Edits to a minibinder against a gammaproteobacterial molecular chaperone

The target is a molecular chaperone from Gammaproteobacteria.

Target sequence: MELIAMYKWIMHKWTVLLLLSLTCLSAHAFKVEPMSMEMTPLGKRAQMTMRVENSSTEPLTVELSPVFMTMNEYGKETTTPADDELLVIPVTAIIEPGRSQSIMVRYLGDPSITESKAFRIAVKQVKVQRASSNQGQVSLLLQFNTLINVRPQNTASQLEIKSIEPNNKNNKWVLEVLNSGNSYGRLTNTTWKISDGKKSTYLKGVEIAKRIPGTLVLPYSTRFFEMQPLENYNVETLSIEIEQDQ

Starting minibinder: MKIEIPEMNIIIYISDDDYDTIKSKGKAGKEQFEKIIEEVRENFEEYADEIIEAIKEELEDLV

Folding the sequences together gives this model.
């Protein structure tokens, strides 16, 4: 009897632990995949598919709108409507709990562009049941801004670090990155050769991206990035050469 | 109002009425701020910590 009672007590503890671990599982209520894609102005890659997933217990209503995007040297975006350059279908959807919606994206703009163009598809959550008169209730909505780069054939980025300076305010380095090429570039697609004249090392762009929020440099543009310093290097003596991964 | 999380490509929208309530400070402002934080915890589990951090960074000084 004592062994049977102990076994039941132990089984109940494991059952409680299992139930607690299940309650700790995070369910992503709203997800867009992929968050970034490359298209071409012509051919098979002039049309691509996205997915919007609803893993919550409530219906999810979304509106989708394409915008053309430009960026200043500090990464601040300016957008304009791009409904005439990107076709997005559907433009609205109600996604039932646990379901997903496929989104068709097609480039309709100028097929003869000579440099890459950047767009976003804004996937904005909409509250459909705003018929309640209680406007003082908290209503928090998410928008995912996917990135679409439309890149013509025979275009390339040409990334160069023009300067590295310390920022005295926050103990970070400010990198000036020039893209003199006619395609967008991503620092995550690069390998950096770091040298101080006596020793050198290589960093993959993924490991560098952990130190830098954001990695996109549009064609024919300069962008400043704030970077966590490299611990074993002095900013005054180091040089960094960017090698493009192809 | 909107709060951008560029590294995640997320924008958070808070109504202008809620933002004005938070800016008014005092008890009502604190209650509205806490209500927004709780709504994030209830609805955006995987992203909740990042969203809460962004909201705090933008609005916590107002309460």
């Amino acid at each position: 009897m004592e062994l049977i009672a102990m076994y039941k007590w132990i089984m109940h503890k494991w059952t409680v632990l299992l139930l607690l671990s299940l309650t700790c599982l995070s369910a992503h209520a709203f997800k867009v995949e992929p968050m970034s894609m490359e298209m071409t102005p012509l051919g098979k890659r002039a049309q691509m598919t996205m997915r919007v997933e609803n893993s919550s217990t409530e219906p999810l209503t979304v509106e989708l709108s394409p915008v053309f995007m430009t960026m200043n040297e500090y990464g601040k975006e300016t957008t304009t409507p791009a409904d005439d350059e990107l076709l997005v279908i559907p433009v609205t959807a109600i996604i039932e709990p646990g379901r997903s919606q496929s989104i068709m994206v097609r480039y309709l703009g100028d097929p003869s562009i000579t440099e890459s163009k950047a767009f976003r598809i804004a996937v904005k959550q909409v509250k459909v049941q705003r018929a309640s008169s209680n406007q003082g209730q908290v209503s928090l909505l998410l928008q995912f801004n996917t990135l679409i780069n439309v890149r013509p054939q025979n275009t390339a980025s040409q990334l160069e670090i023009k300067s590295i300076e310390p920022n005295n305010k926050n103990n970070k380095w400010v990198l000036e990155v020039l893209n003199s090429g006619n395609s967008y570039g991503r620092l995550t697609n690069t390998t950096w050769k770091i040298s101080d004249g006596k020793k050198s090392t290589y960093l993959k762009g993924v490991e560098i991206a952990k130190r830098i929020p954001g990695t996109l440099v549009l064609p024919y543009s300069t962008r400043f990035f704030e970077m966590q310093p490299l611990e074993n290097y002095n900013v005054e003596t180091l040089s960094i050469e960017i090698e493009q991964d192809q | 109002m909107k709060i951008e999380i560029p590294e995640m490509n997320i924008i958070i929208y808070i109504s202008d009425d809620d933002y004005d309530t938070i800016k008014s400070k005092g008890k009502a402002g604190k209650e509205q701020f806490e209500k927004i934080i709780e709504e994030v915890r209830e609805n955006f589990e995987e992203y909740a910590d990042e969203i809460i951090e962004a909201i705090k960074e933008e609005l916590e000084d107002l309460v």

All structures and effects described here are computed predictions of the binding interface, not measurements.

(1) The mutant carrying Q32M and E46Q scores level with the template, the best design so far, which here is the starting sequence. Position 32, in the binder's second helix, only grazes target V138 with either side chain. In the third helix, Q46 rests against target H28 as the glutamate did. The interface changes little, and neither edit is kept.

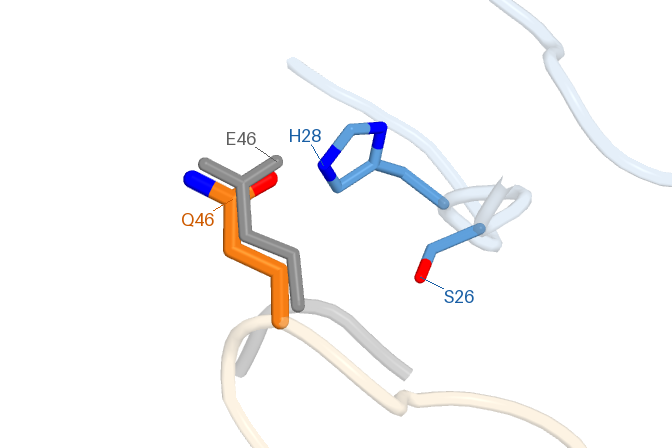
E46Q near target S26 and H28, with the old side chain gray, the new one orange and target residues blue. In every panel, a dashed line is a polar contact in that particular model; the description keeps to bonds found in a majority of the models.

(2) With Q32V and N43R, predicted affinity is higher. V32 remains marginal to target V138. At position 43, also in the second helix, asparagine only brushed target A29, whereas arginine forms a backbone hydrogen bond with it and further bonds to target Q125 and the L140 backbone. Binder I10 gains contact with target L142, while binder Y47 and I51 lose hydrophobic contacts. The new bonds may help, but neither edit is tested alone here. Both enter the template.

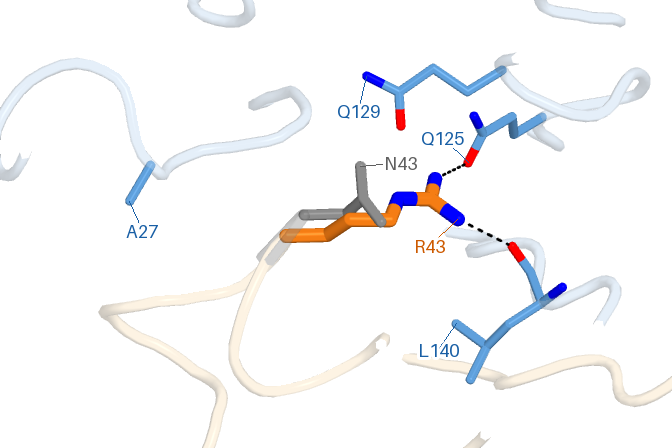
N43R with target A27, Q125, Q129 and L140.

(3) E7L with E46H underperforms in silico. In a binder loop, L7 settles against target P213, which the glutamate hardly reached. H46, however, loses the packing and hydrogen bond that E46 makes with target H28, and binder I10 leaves target L142. These losses may outweigh the added contact, and the pair is discarded.

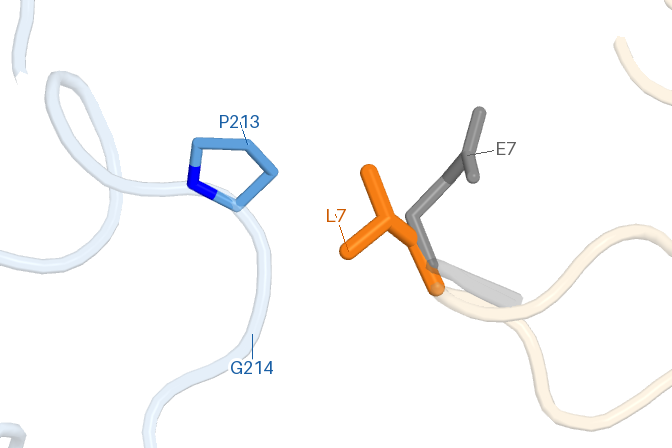
E7L beside target P213 and G214.

(4) The mutant combining I11T and F44W is predicted to bind better. Position 11 lies in the binder's second strand, which pairs with a target strand. Threonine preserves the backbone bond and packing with target Q143, and adds a hydrogen bond to target N145, something an isoleucine side chain cannot do. In a loop, W44 covers the same target residues as phenylalanine (A29, L140 and L142) with a larger ring. Either edit could be responsible, and both are carried forward.

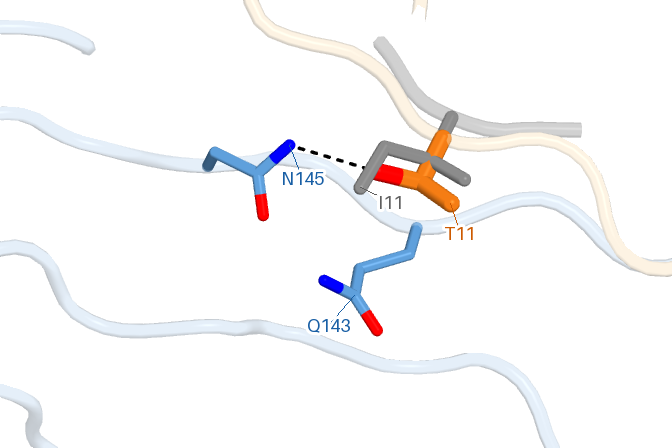
I11T alongside target Q143 and N145.

(5) R43Y leaves predicted affinity essentially unchanged. Tyrosine gives up the arginine's bond to the target L140 backbone, but makes a backbone bond with target A29 and lies against target R130. Binder W44 also loses contact with target L140. The gains and losses appear to balance, and the template keeps R43.

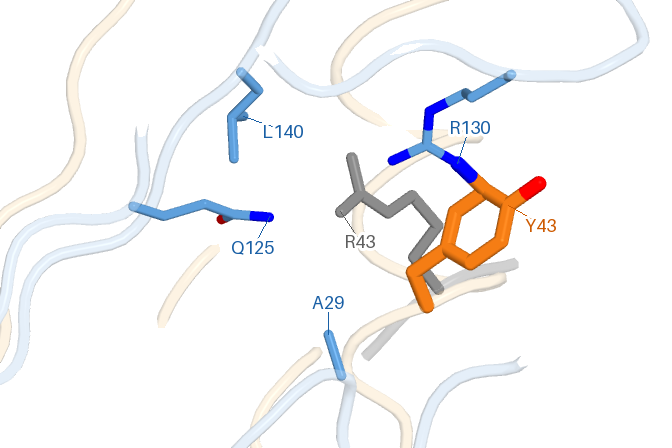
R43Y with target A29, Q125, R130 and L140.

(6) For N9D, the predicted effect is positive. This position in the binder's second strand keeps its backbone bond to target N145 and now packs against that residue, while its hydrogen bond to target R120 becomes a salt bridge. Aspartate is nearly the same shape as asparagine, so charge complementarity is the likely source of the gain. D9 joins the template.

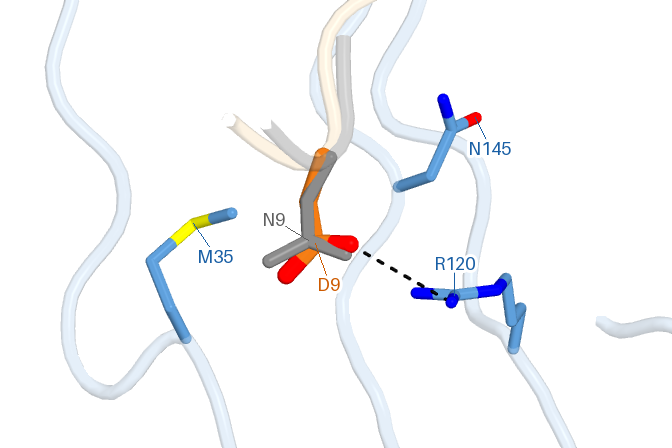
N9D near target M35, R120 and N145.

(7) I10A scores above the template. Isoleucine at this strand position touched target L142 and F144, whereas alanine reaches only F144, and binder D9 stops packing on target N145. Yet binder M8 now meets target F144, binder Y13 meets target L141, and binder W44 meets target A29. The smaller side chain may let the surrounding residues sit closer to the target. The edit is retained.

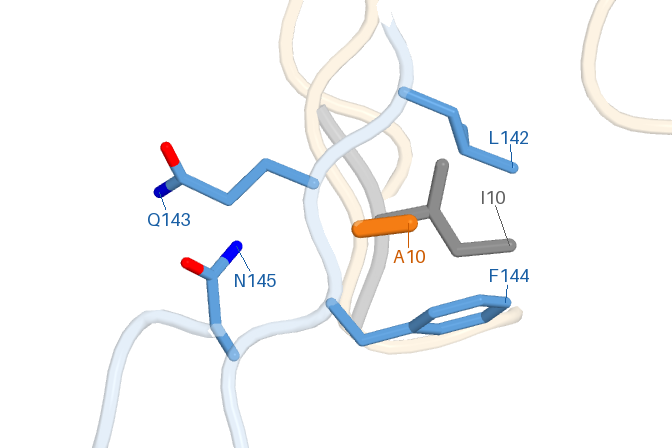
I10A facing target L142, Q143, F144 and N145.

(8) With Y47E, predicted affinity is much lower. In the third helix, tyrosine packs against target F144 and hydrogen-bonds to the backbone of target F30. Glutamate makes no stable contact, and binder M8 also loses F144. A carboxylate is probably a poor substitute for a ring that both covers a hydrophobic surface and offers a hydroxyl. Y47 stays.

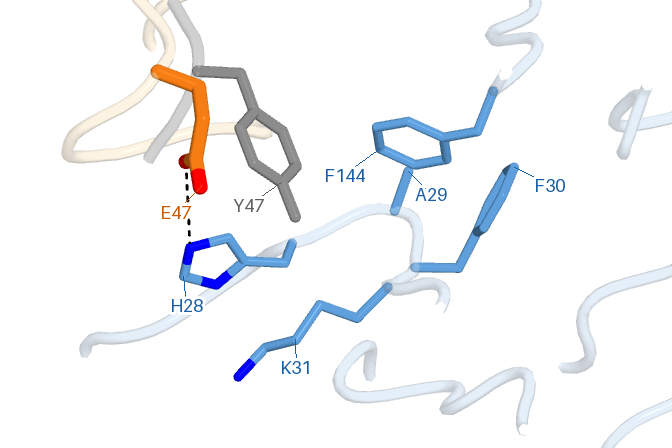
Y47E with target H28, A29, F30, K31 and F144.

(9) The mutant bearing D9F and Y13W scores far below the template. F9 packs on target M35 but cannot form the salt bridge to target R120. Further along the strand, W13 keeps the tyrosine's packing on target K124, L141 and Q143, but lacks its hydrogen bond to Q143. Binder M8 also loses target F144, and binder Y47 its bond to target F30. The loss of polar partners plausibly explains the decline, though it cannot be divided between the edits. Both are dropped.

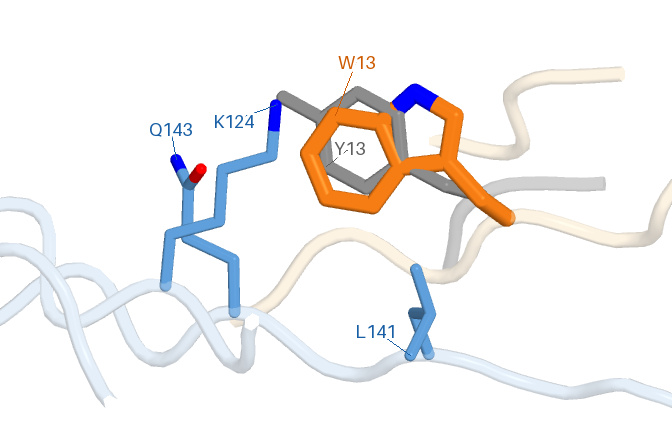
Y13W against target K124, L141 and Q143.

(10) V40S is predicted to bind much worse. Valine and serine at this second-helix position both only skim target L140, so direct contact does not explain the result. The losses occur elsewhere, as binder Y13 leaves target L141, binder W44 leaves target A29, and binder Y47 no longer bonds to target F30. Valine may support the binder's own hydrophobic packing and so hold these residues in place. The template keeps it.

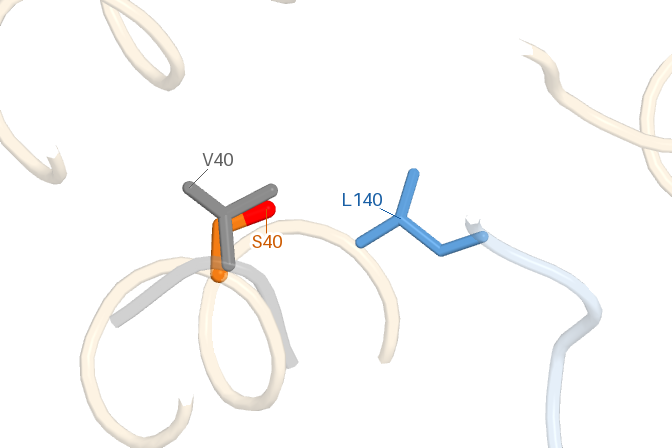
V40S near target L140.

(11) The predicted effect of E45S is neutral. In the third helix, glutamate lies at the fringe of target H28, and serine is similarly peripheral to target A27 and H28. Binder W44 picks up target L141 without evident benefit, and the edit is not adopted.

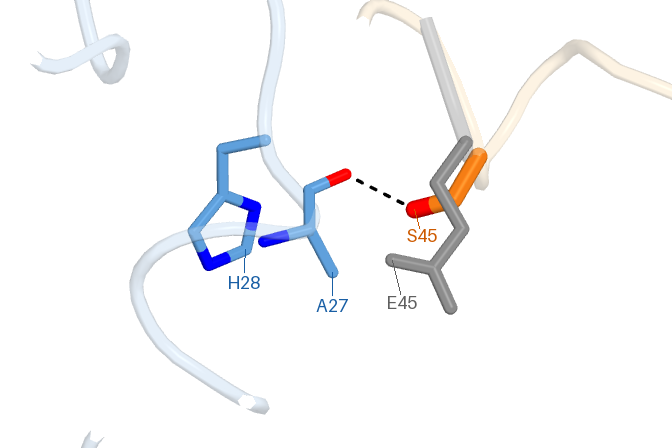
E45S beside target A27 and H28.

(12) R43N, which restores the starting residue, performs on a par with the template in silico. Asparagine loses the bond to the target L140 backbone and only brushes target A29. That bond therefore seems dispensable here, which cautions against crediting arginine alone for the gain in mutant 2. R43 remains.

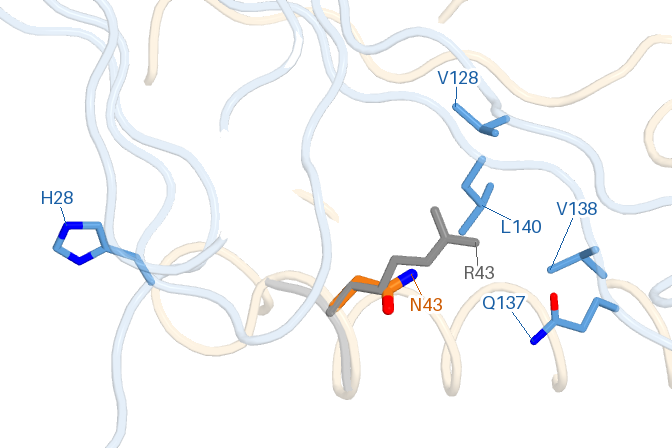
R43N with target H28, V128, Q137, V138 and L140.

(13) When Y13H is paired with V32W, the predicted effect is negative. Histidine retains the tyrosine's packing and hydrogen bonds. Tryptophan extends over target G136, Q137 and V138, where valine only grazed V138, and binder W44 gains target L141. The contacts do not explain the decline, and neither edit is kept.

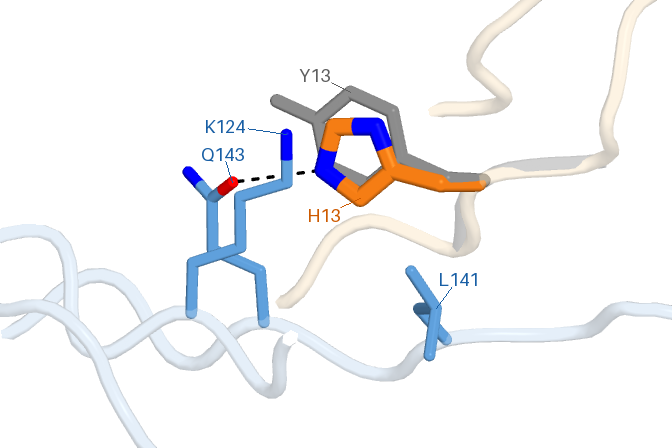
Y13H among target K124, L141 and Q143.

(14) I36L scores about the same as the template. Both isomers pack from the second helix onto target V138 and L140, suggesting that this hydrophobic patch tolerates either branching pattern. Binder I12 and W44 gain contacts with target L140 and L141, respectively, while binder Y13 loses L141. The template retains isoleucine.

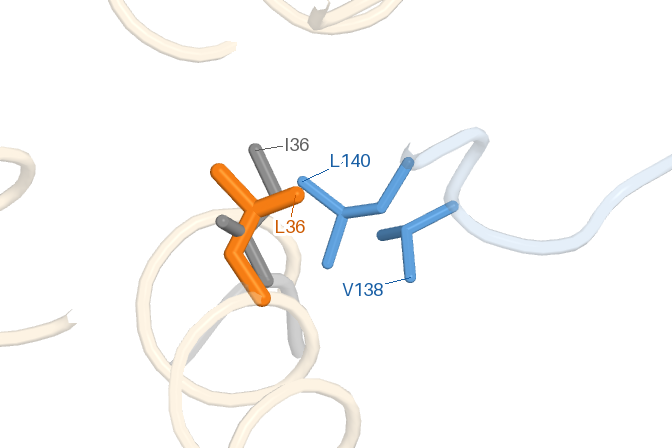
I36L against target V138 and L140.

(15) With R43E, predicted affinity is comparable to the template's. Glutamate forfeits the bond to the target L140 backbone and scarcely reaches target A29. Since even charge reversal is tolerated, position 43 appears to contribute little in this setting. The edit is not carried forward.

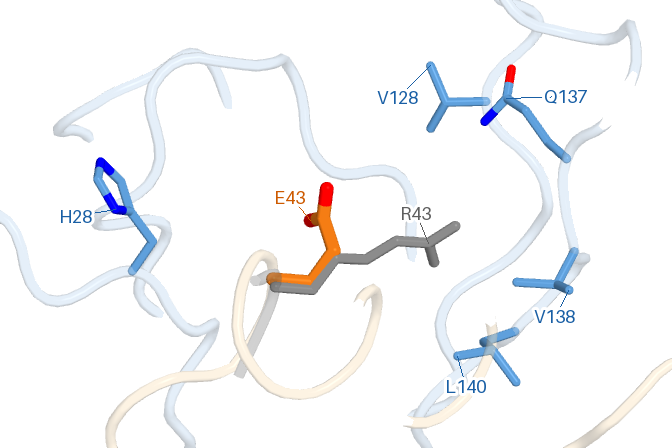
R43E with target H28, V128, Q137, V138 and L140.

(16) The mutant with K35N and E39K is predicted to bind about as well as the template. Both positions lie in the second helix. N35 gives up the lysine's packing on target G136 and only grazes target V138, while K39 keeps the glutamate's contact with target L140 but loses V138. Neither original residue formed a salt bridge with the target, which may explain the tolerance. The template is unchanged.

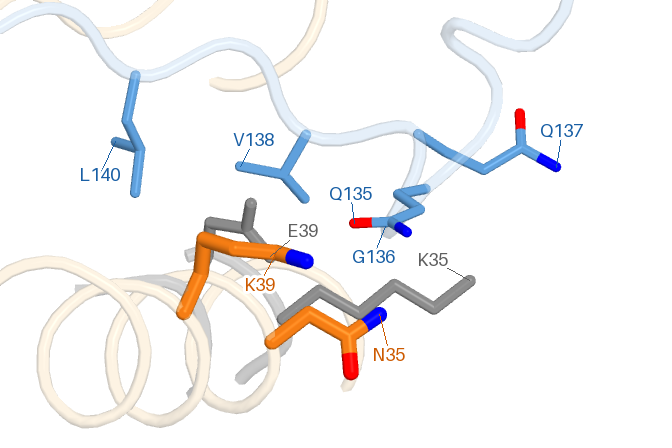
E39K and K35N near target Q135, G136, Q137, V138 and L140.

The best design overall is mutant 7, which carries N9D, I10A, I11T, Q32V, N43R and F44W. Its interface is modelled with confidence, and its predicted affinity is far higher than that of the starting design.

Final minibinder: MKIEIPEMDATIYISDDDYDTIKSKGKAGKEVFEKIIEEVRERWEEYADEIIEAIKEELEDLV

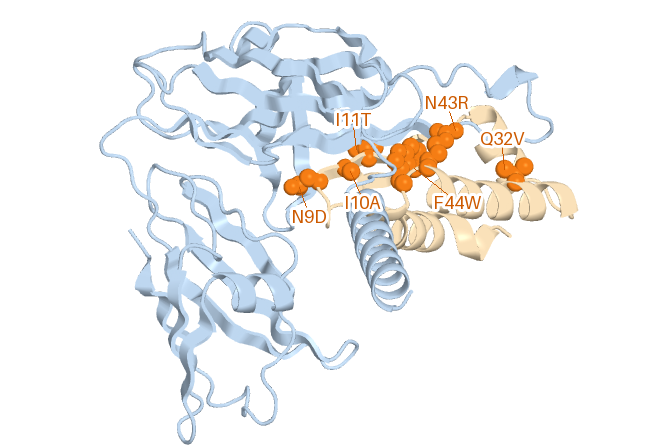
The whole final complex, with the target pale blue, the binder pale orange and side chains that differ from the start shown as orange spheres.

The predictions favor a binder strand that pairs with the target strand from L141 to N145. Along it, they prefer aspartate at binder position 9, opposite target R120, and a small side chain at position 10, against target F144. The best design also has threonine at 11, bonded to target N145, and tyrosine at 13, bonded to target Q143, although neither was tested alone.

Beside the strand, the modelled interface relies on tyrosine at binder position 47, bridging target F30 and F144, and on valine at 40, probably for structural support. An aromatic residue at 44 and isoleucine or leucine at 36 cover the hydrophobic surface formed by target V138, L140 and L142. Binder positions 43 and 45, and 35 and 39 as a pair, tolerate the replacements tried. The predictions argue against glutamate at 47, serine at 40, and large aromatic replacements at 9 and 13 together. They also show that extra contact at the periphery, as at binder positions 7 and 32, does not ensure a gain.